Fitting a nanobody to the helices of an ABM domain

A lysine on one of the target's helices is the most distinctive residue of this site: the starting nanobody's CDR3 loop meets it with backbone hydrogen bonds. The target is an ABM domain-containing protein from Actinomycetes, possibly just one domain of it, and the binder is a 118-residue nanobody (VHH). All structures and all effects of sequence changes here come from computer predictions, not measurements.

Target sequence: MTTLHIDNTVHDYDSWKEAFDRYESFRKERGVRSYRIARDAADPQRVFVDLDFDDAGAATEFRGALEKIWATPLSQSQMIGHGAPMLLDVVVSRTL

Starting nanobody: QVQLVESGGGLVQAGGSLRLSCVVSGSISKFFIMGWYRQAPGKQRELVAAILSDGYANYVDSVKGRFTISKDNAKKTVYLQMNSLKPEDTADYFCNLEDLSSPEPGVWGQGTQVTVSS

Structure prediction before any mutation:
């Protein structure tokens, strides 16, 4: 499993989440199997997204689509900034 | 290959209206973002409005309530209805398309000039 890890800083979480949700069909089509969204408890404008893929090639391609989304004025109006997306090879996943 | 052709610009008095059109030639995938930008002389190109493939529209504060972006999927056309025009709206207006399913760079039209006289 490959996870694409995304570190965002947003102006307003609810507005950002509304835009994020509009890409749900796109995420399904491009191979996202599941995802998690977390906010920094000390800085709620900092939003972390993990997108899970079965195929590392799909994760790499999705990173390219993210760059297009982030370049759009719509995305720029909602975001203060973002870190470089990280491709993570998940080696352990456990529920206790 | 995708191309964008803008039309509808012109000279109009303050308080007037114009409708810009952006016709897309070629194939558009299911997932895209289209937008209108403008560039006044000596200024950077700036966002005016954007519309997602599902019809969700967004606007910069300076045009909210005056401008409306819309699309007609059958005609492969995106519109910008501009009402209550002000001299500060004077600019070249450009249409942009980002195809999210393509690795290719986004596409820009040649632009259409809008001049608002007082």
């Amino acid at each position: 499993m490959t996870t694409l890890h995304i570190d965002n800083t947003v102006h307003d979480y609810d507005s950002w989440k509304e835009a994020f949700d509009r890409y749900e069909s796109f995420r399904k089509e491009r191979g996202v199997r599941s995802y998690r969204i977390a906010r920094d408890a000390a800085d709620p404008q900092r939003v972390f997204v993990d997108l899970d893929f079965d195929d590392a090639g799909a994760a790499t391609e999705f990173r390219g689509a993210l760059e297009k989304i982030w370049a759009t004025p719509l995305s720029q109006s909602q975001m203060i900034g973002h870190g470089a997306p990280m491709l993570l090879d998940v080696v352990v996943s456990r529920t206790l | 290959q995708v191309q964008l052709v803008e039309s509808g610009g012109g000279l109009v008095q303050a308080g007037g209206s114009l409708r810009l059109s952006c016709v897309v030639s070629g194939s558009i995938s299911k997932f895209f973002i289209m937008g209108w930008y403008r560039q006044a002389p000596g200024k950077q190109r700036e966002l005016v409005a954007a519309i997602l493939s599902d019809g969700y529209a967004n606007y910069v504060d300076s045009v909210k309530g005056r401008f409306t972006i819309s699309k007609d999927n059958a005609k492969k056309t995106v519109y910008l209805q501009m009402n209550s025009l002000k001299p500060e709206d004077t600019a070249d207006y450009f249409c942009n398309l980002e195809d999210l399913s393509s690795p290719e760079p986004g596409v820009w039209g040649q632009g259409t000039q809008v001049t608002v006289s007082s």

Numbering runs sequentially along each chain, with no antibody scheme. The lysine is the target's K68, held by the binder's D99, S102 and E104. Nearby, the binder's L100 rests against the target's Y23, F26 and I69, while CDR2 gathers around the target's R22. Each round makes one replacement in the baseline, the best design so far.

Is L100W, in CDR3, better, worse or a tie? Far worse, by prediction. The leucine lies against the target's Y23, F26 and I69, but with tryptophan the nanobody can no longer be placed reliably. Tryptophan is hydrophobic enough for such company, so the likely trouble is that its double ring does not fit.

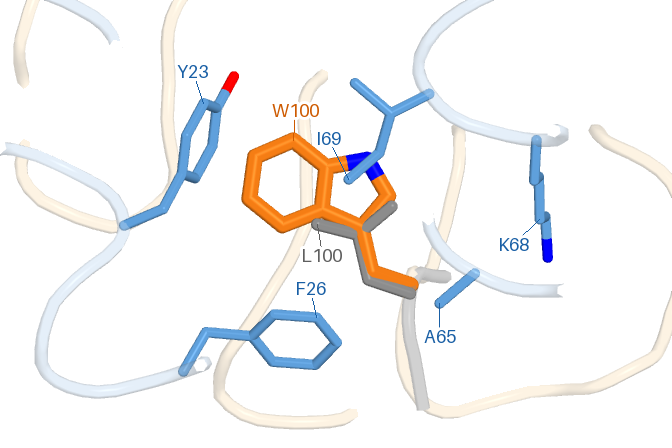
L100W beside the target's Y23, F26 and I69, with the old side chain gray, the new one orange and the target's residues blue. Only one of the repeated predictions is pictured each time, with dashes for its possible hydrogen bonds; the discussion ignores those that don't recur across predictions.

Does I33W, in CDR1, make binding tighter or looser? Neither: predicted binding is about the same. The isoleucine touches the target's loop residue T72, and tryptophan keeps that contact while reaching P73 too. There seems to be room for a large ring here, but no reward for it, and I33 stays.

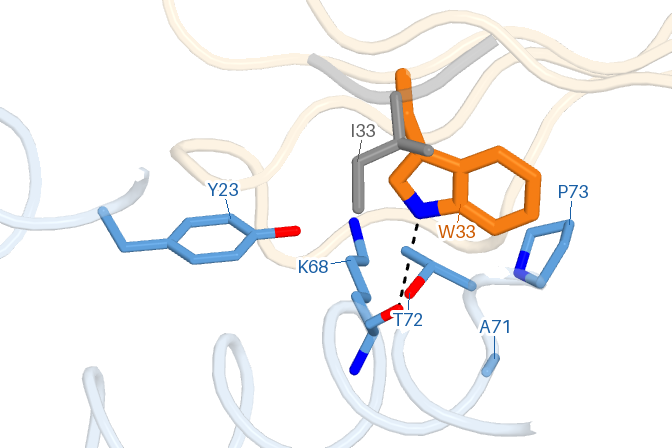
I33W with the target's T72 and P73.

If L100T were the only change, would binding hold steady? No, it is predicted to fall sharply. Where leucine meets the target's Y23, F26 and I69, threonine leaves the complex without a dependable arrangement. Shorter and carrying a hydroxyl, it probably covers too little of this oily patch.

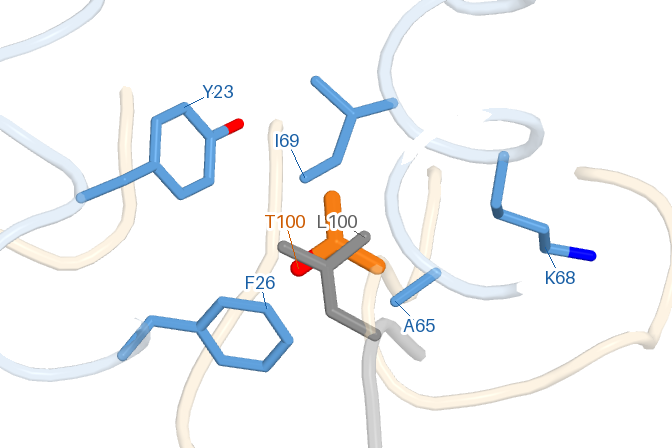
L100T near the target's Y23, F26 and I69.

Should we keep or toss L100Y? It makes little difference to predicted binding, so the leucine remains. Tyrosine sits against the same target residues, Y23, F26 and I69. Elsewhere, the binder's L52 picks up the target's Y23, while its F31 lets go of S25. The patch can apparently take a single aromatic ring, though this one brings no net gain.

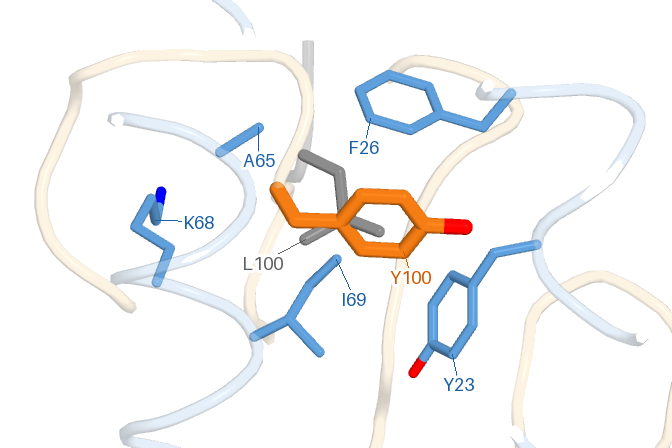
L100Y among the target's Y23, F26 and I69.

How does Y56D, in CDR2, compare with the baseline? It is predicted to be worse. Aspartate still touches the target's R22, as tyrosine does, but the salt bridge between the binder's D54 and R22 disappears. A second acid beside an arginine sounds attractive, yet the ring may be what holds that long, flexible side chain in place for D54.

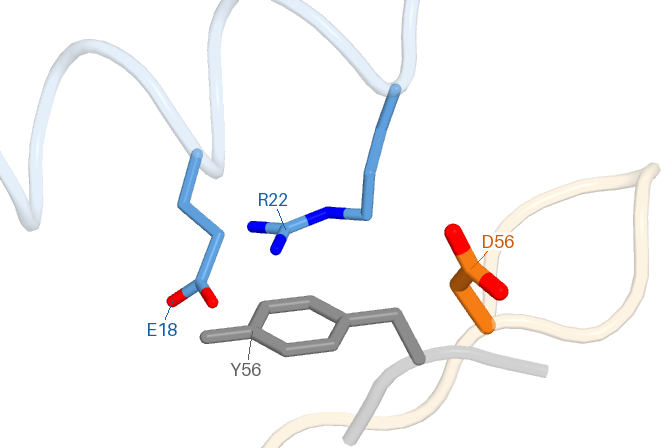
Y56D with the target's E18 and R22.

Would L100G bind more tightly or more loosely? Much more loosely, the model suggests. Glycine has no side chain to stand in for leucine against the target's Y23, F26 and I69, and no trustworthy binding position emerges. Together with threonine, this suggests that the interface depends on a substantial side chain here.

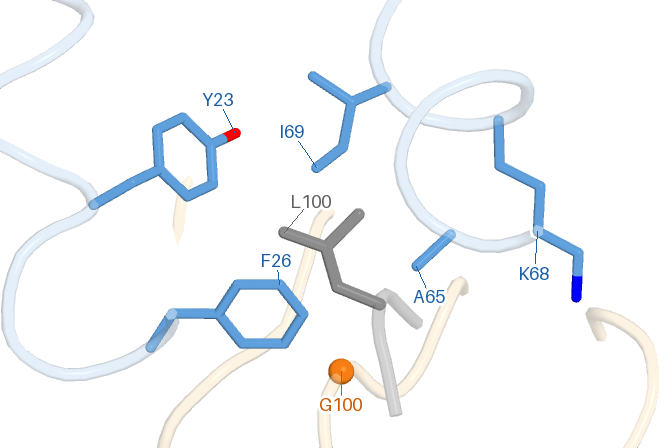
L100G near the target's Y23, F26 and I69.

Does binding stay the same with I33L? No, it is expected to decrease. Isoleucine sits firmly against the target's T72, whereas leucine only grazes it. The two have the same atoms but branch at different points. Since tryptophan keeps the contact and is tolerated, reaching T72 seems to matter more than size.

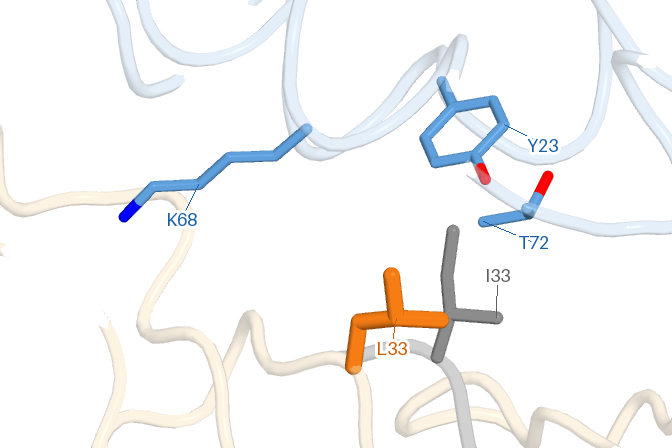
I33L with the target's Y23, K68 and T72.

Is Y56P one to keep or to toss? Toss it, as predicted binding worsens. Proline hardly reaches the target's R22, which the tyrosine lies against, and the salt bridge from the binder's D54 is lost again. A new contact between the binder's L52 and the target's Y23 does not make up for it. Proline offers no aromatic face and may also strain the loop.

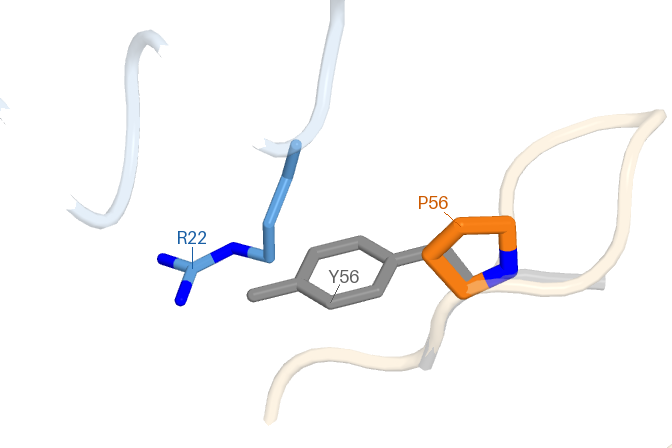
Y56P at the target's R22, with the old binder laid onto the new pose.

Where does L100F land: better, worse or level? It is predicted to be better, and becomes the baseline. Phenylalanine keeps leucine's contacts with the target's Y23, F26 and I69 and adds K68 and T72. A plain ring seems to fill the space more completely. Tyrosine differs only by a hydroxyl, which may be awkward to bury and could explain its tie.

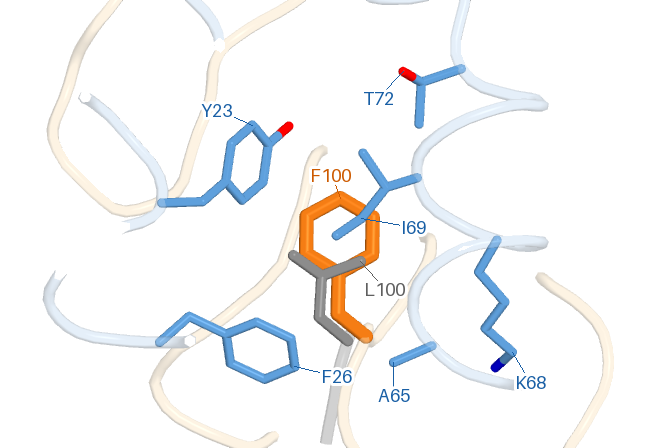
L100F among the target's Y23, F26, K68, I69 and T72.

Does D99P, next door in CDR3, tighten or loosen binding? It loosens it greatly in the prediction. The aspartate makes a backbone hydrogen bond to the target's K68, and with proline the model finds no convincing way to seat the binder. Proline lacks an amide hydrogen and restricts the backbone, so it may distort the loop right beside F100.

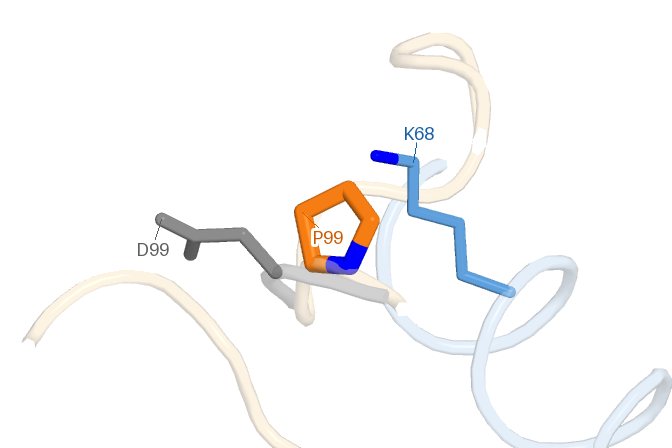
D99P near the target's K68, with the variant laid onto the earlier design's pose.

With D99Q as the only difference, is binding unchanged? No, the predicted drop is large. The backbone hydrogen bond to the target's K68 survives. The binder's F100 loses T72 and its Y56 loses L74, a contact present in this baseline, while L52 gains R22. These shifts hardly explain so big a fall. Both replacements at 99 remove a negative charge, so aspartate may help by complementing the lysine or by shaping the loop.

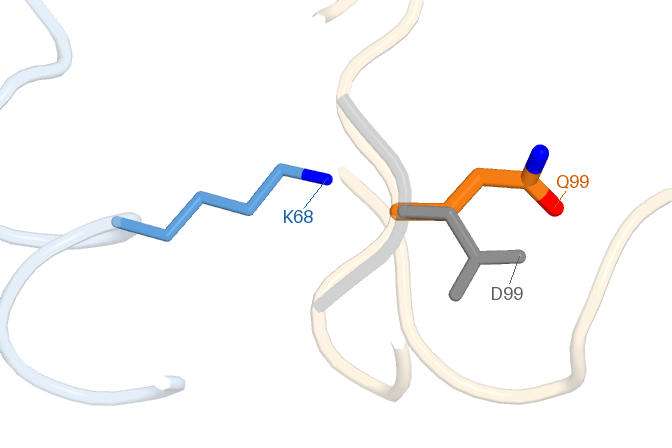
D99Q with the target's K68.

Is Y56F worth keeping? Either choice would do, since predicted binding barely moves, and the tyrosine stays. Phenylalanine lies against the target's R22 and L74 just as tyrosine does. The hydroxyl therefore looks dispensable, with the ring doing the work.

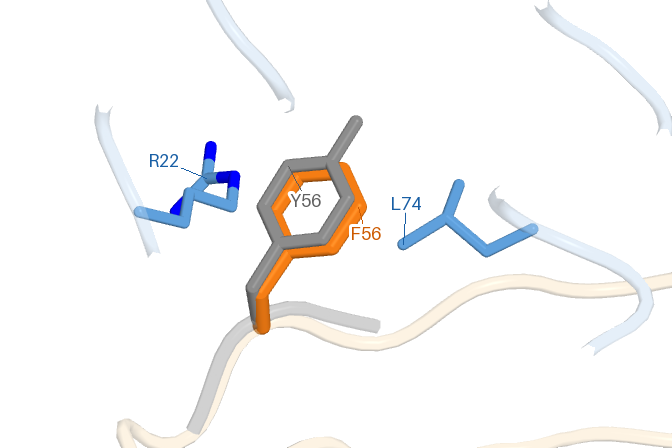
Y56F with the target's R22 and L74.

Is S102W, in CDR3, a gain, a loss or a tie? The prediction is a tie, so S102 is retained. Serine and tryptophan both make the backbone hydrogen bond to the target's K68, and the big ring adds no contact. This position appears to contribute through its main chain.

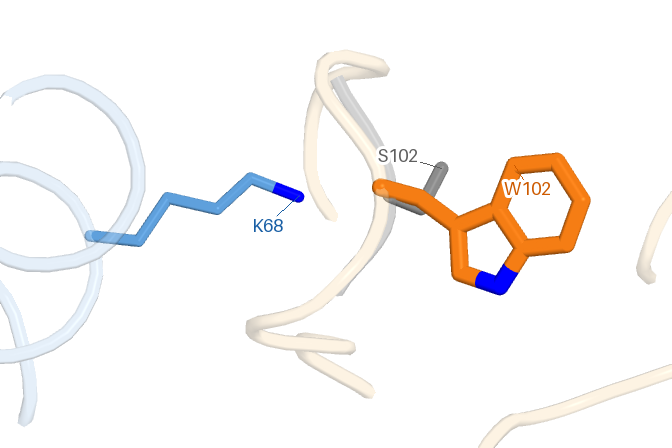
S102W with the target's K68.

Will N58I, in CDR2, bind more or less tightly than the baseline? More tightly, by prediction, and it is carried forward alongside F100. Both asparagine and isoleucine touch the target's L74, so the partner is unchanged. The likely difference is chemical: a leucine cannot hydrogen-bond through its side chain to a polar amide, but pairs well with another hydrocarbon.

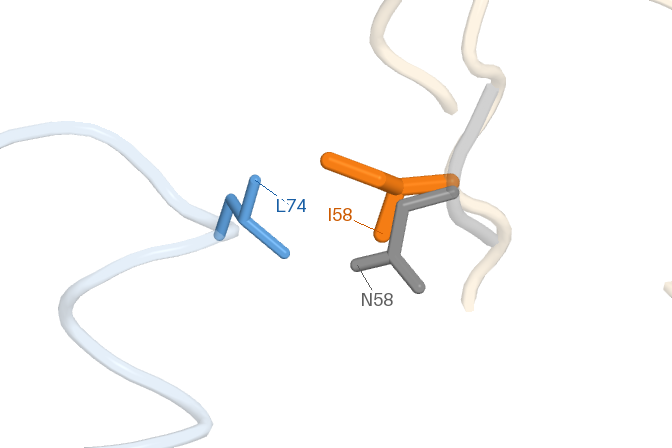
N58I with the target's L74.

Would Y56W leave binding as it is? No, computed binding weakens, and Y56 remains. Tryptophan keeps the target's R22 and L74 and extends to E18 and A19, while the binder's L52 gains Y23. The contacts do not account for the loss. Perhaps the larger ring sits less comfortably against the arginine; in any case, touching more of the target does not guarantee a better design.

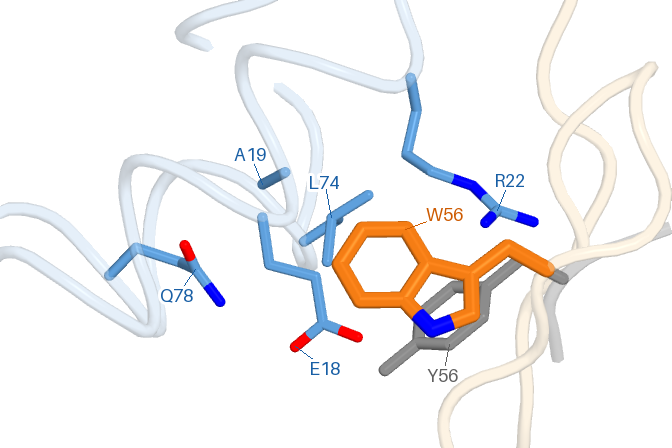
Y56W with the target's E18, A19, R22, L74 and Q78.

Do we keep or toss S101V, in CDR3? Keep it: predicted binding improves, and it joins the baseline. Serine only brushes the target's F26 and R30, whereas valine settles against R30. Arginine has a hydrocarbon stem beneath its charged tip, which plausibly suits a small nonpolar neighbour.

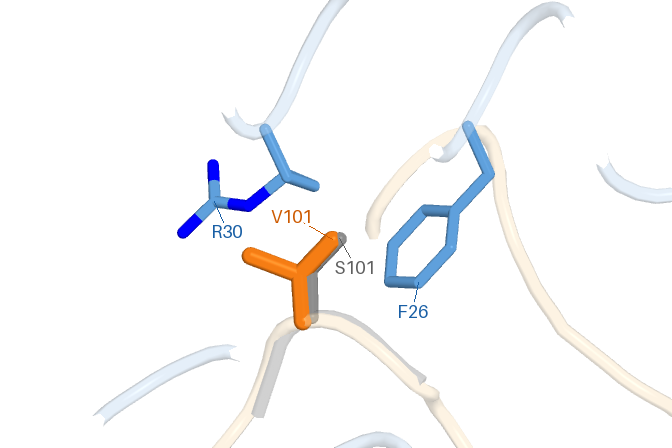
S101V with the target's F26 and R30.

The best design overall combines N58I, L100F and S101V, and is predicted to bind far better than the starting nanobody, with a confidently modelled interface.

Final nanobody: QVQLVESGGGLVQAGGSLRLSCVVSGSISKFFIMGWYRQAPGKQRELVAAILSDGYAIYVDSVKGRFTISKDNAKKTVYLQMNSLKPEDTADYFCNLEDFVSPEPGVWGQGTQVTVSS

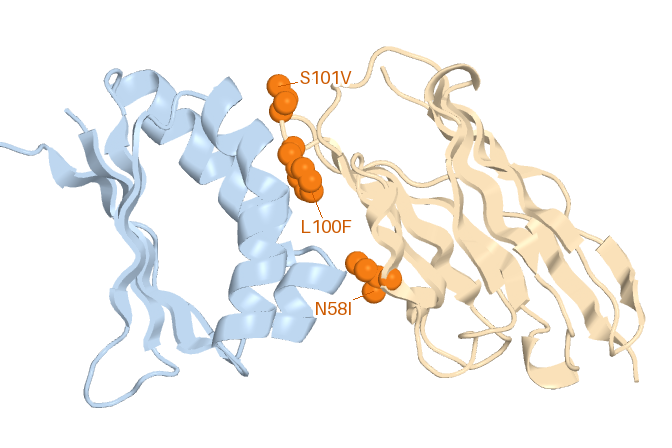
The whole final complex, with the target pale blue, the binder pale orange and the side chains that differ from the start as orange spheres.

So what does this target want? Above all, the predictions favor a single nonpolar ring at binder position 100, set among the target's Y23, F26, K68, I69 and T72. Phenylalanine does best, leucine and tyrosine are workable, and glycine, threonine and tryptophan are to be avoided. Beside it they favor aspartate at 99 over proline or glutamine, in a CDR3 whose backbone hydrogen bonds hold the target's K68. Position 102 accepts either a small or a large side chain.

Around that core, the predictions favor tyrosine or phenylalanine at 56 against the target's R22 and L74, with D54's salt bridge intact, and disfavor aspartate, proline or tryptophan there. They prefer isoleucine at 58 for L74, valine at 101 for R30, and a side chain at 33 that reaches T72, as isoleucine and tryptophan do and leucine scarcely does. The final model also has salt bridges from the binder's K30 to the target's E29 and from E98 to K68, with F31 against S25, F26 and E29 and the framework's L47 against P73, though none of these binder positions is tested. Throughout, the predicted gains come from well-fitted nonpolar side chains, and never from bulk alone.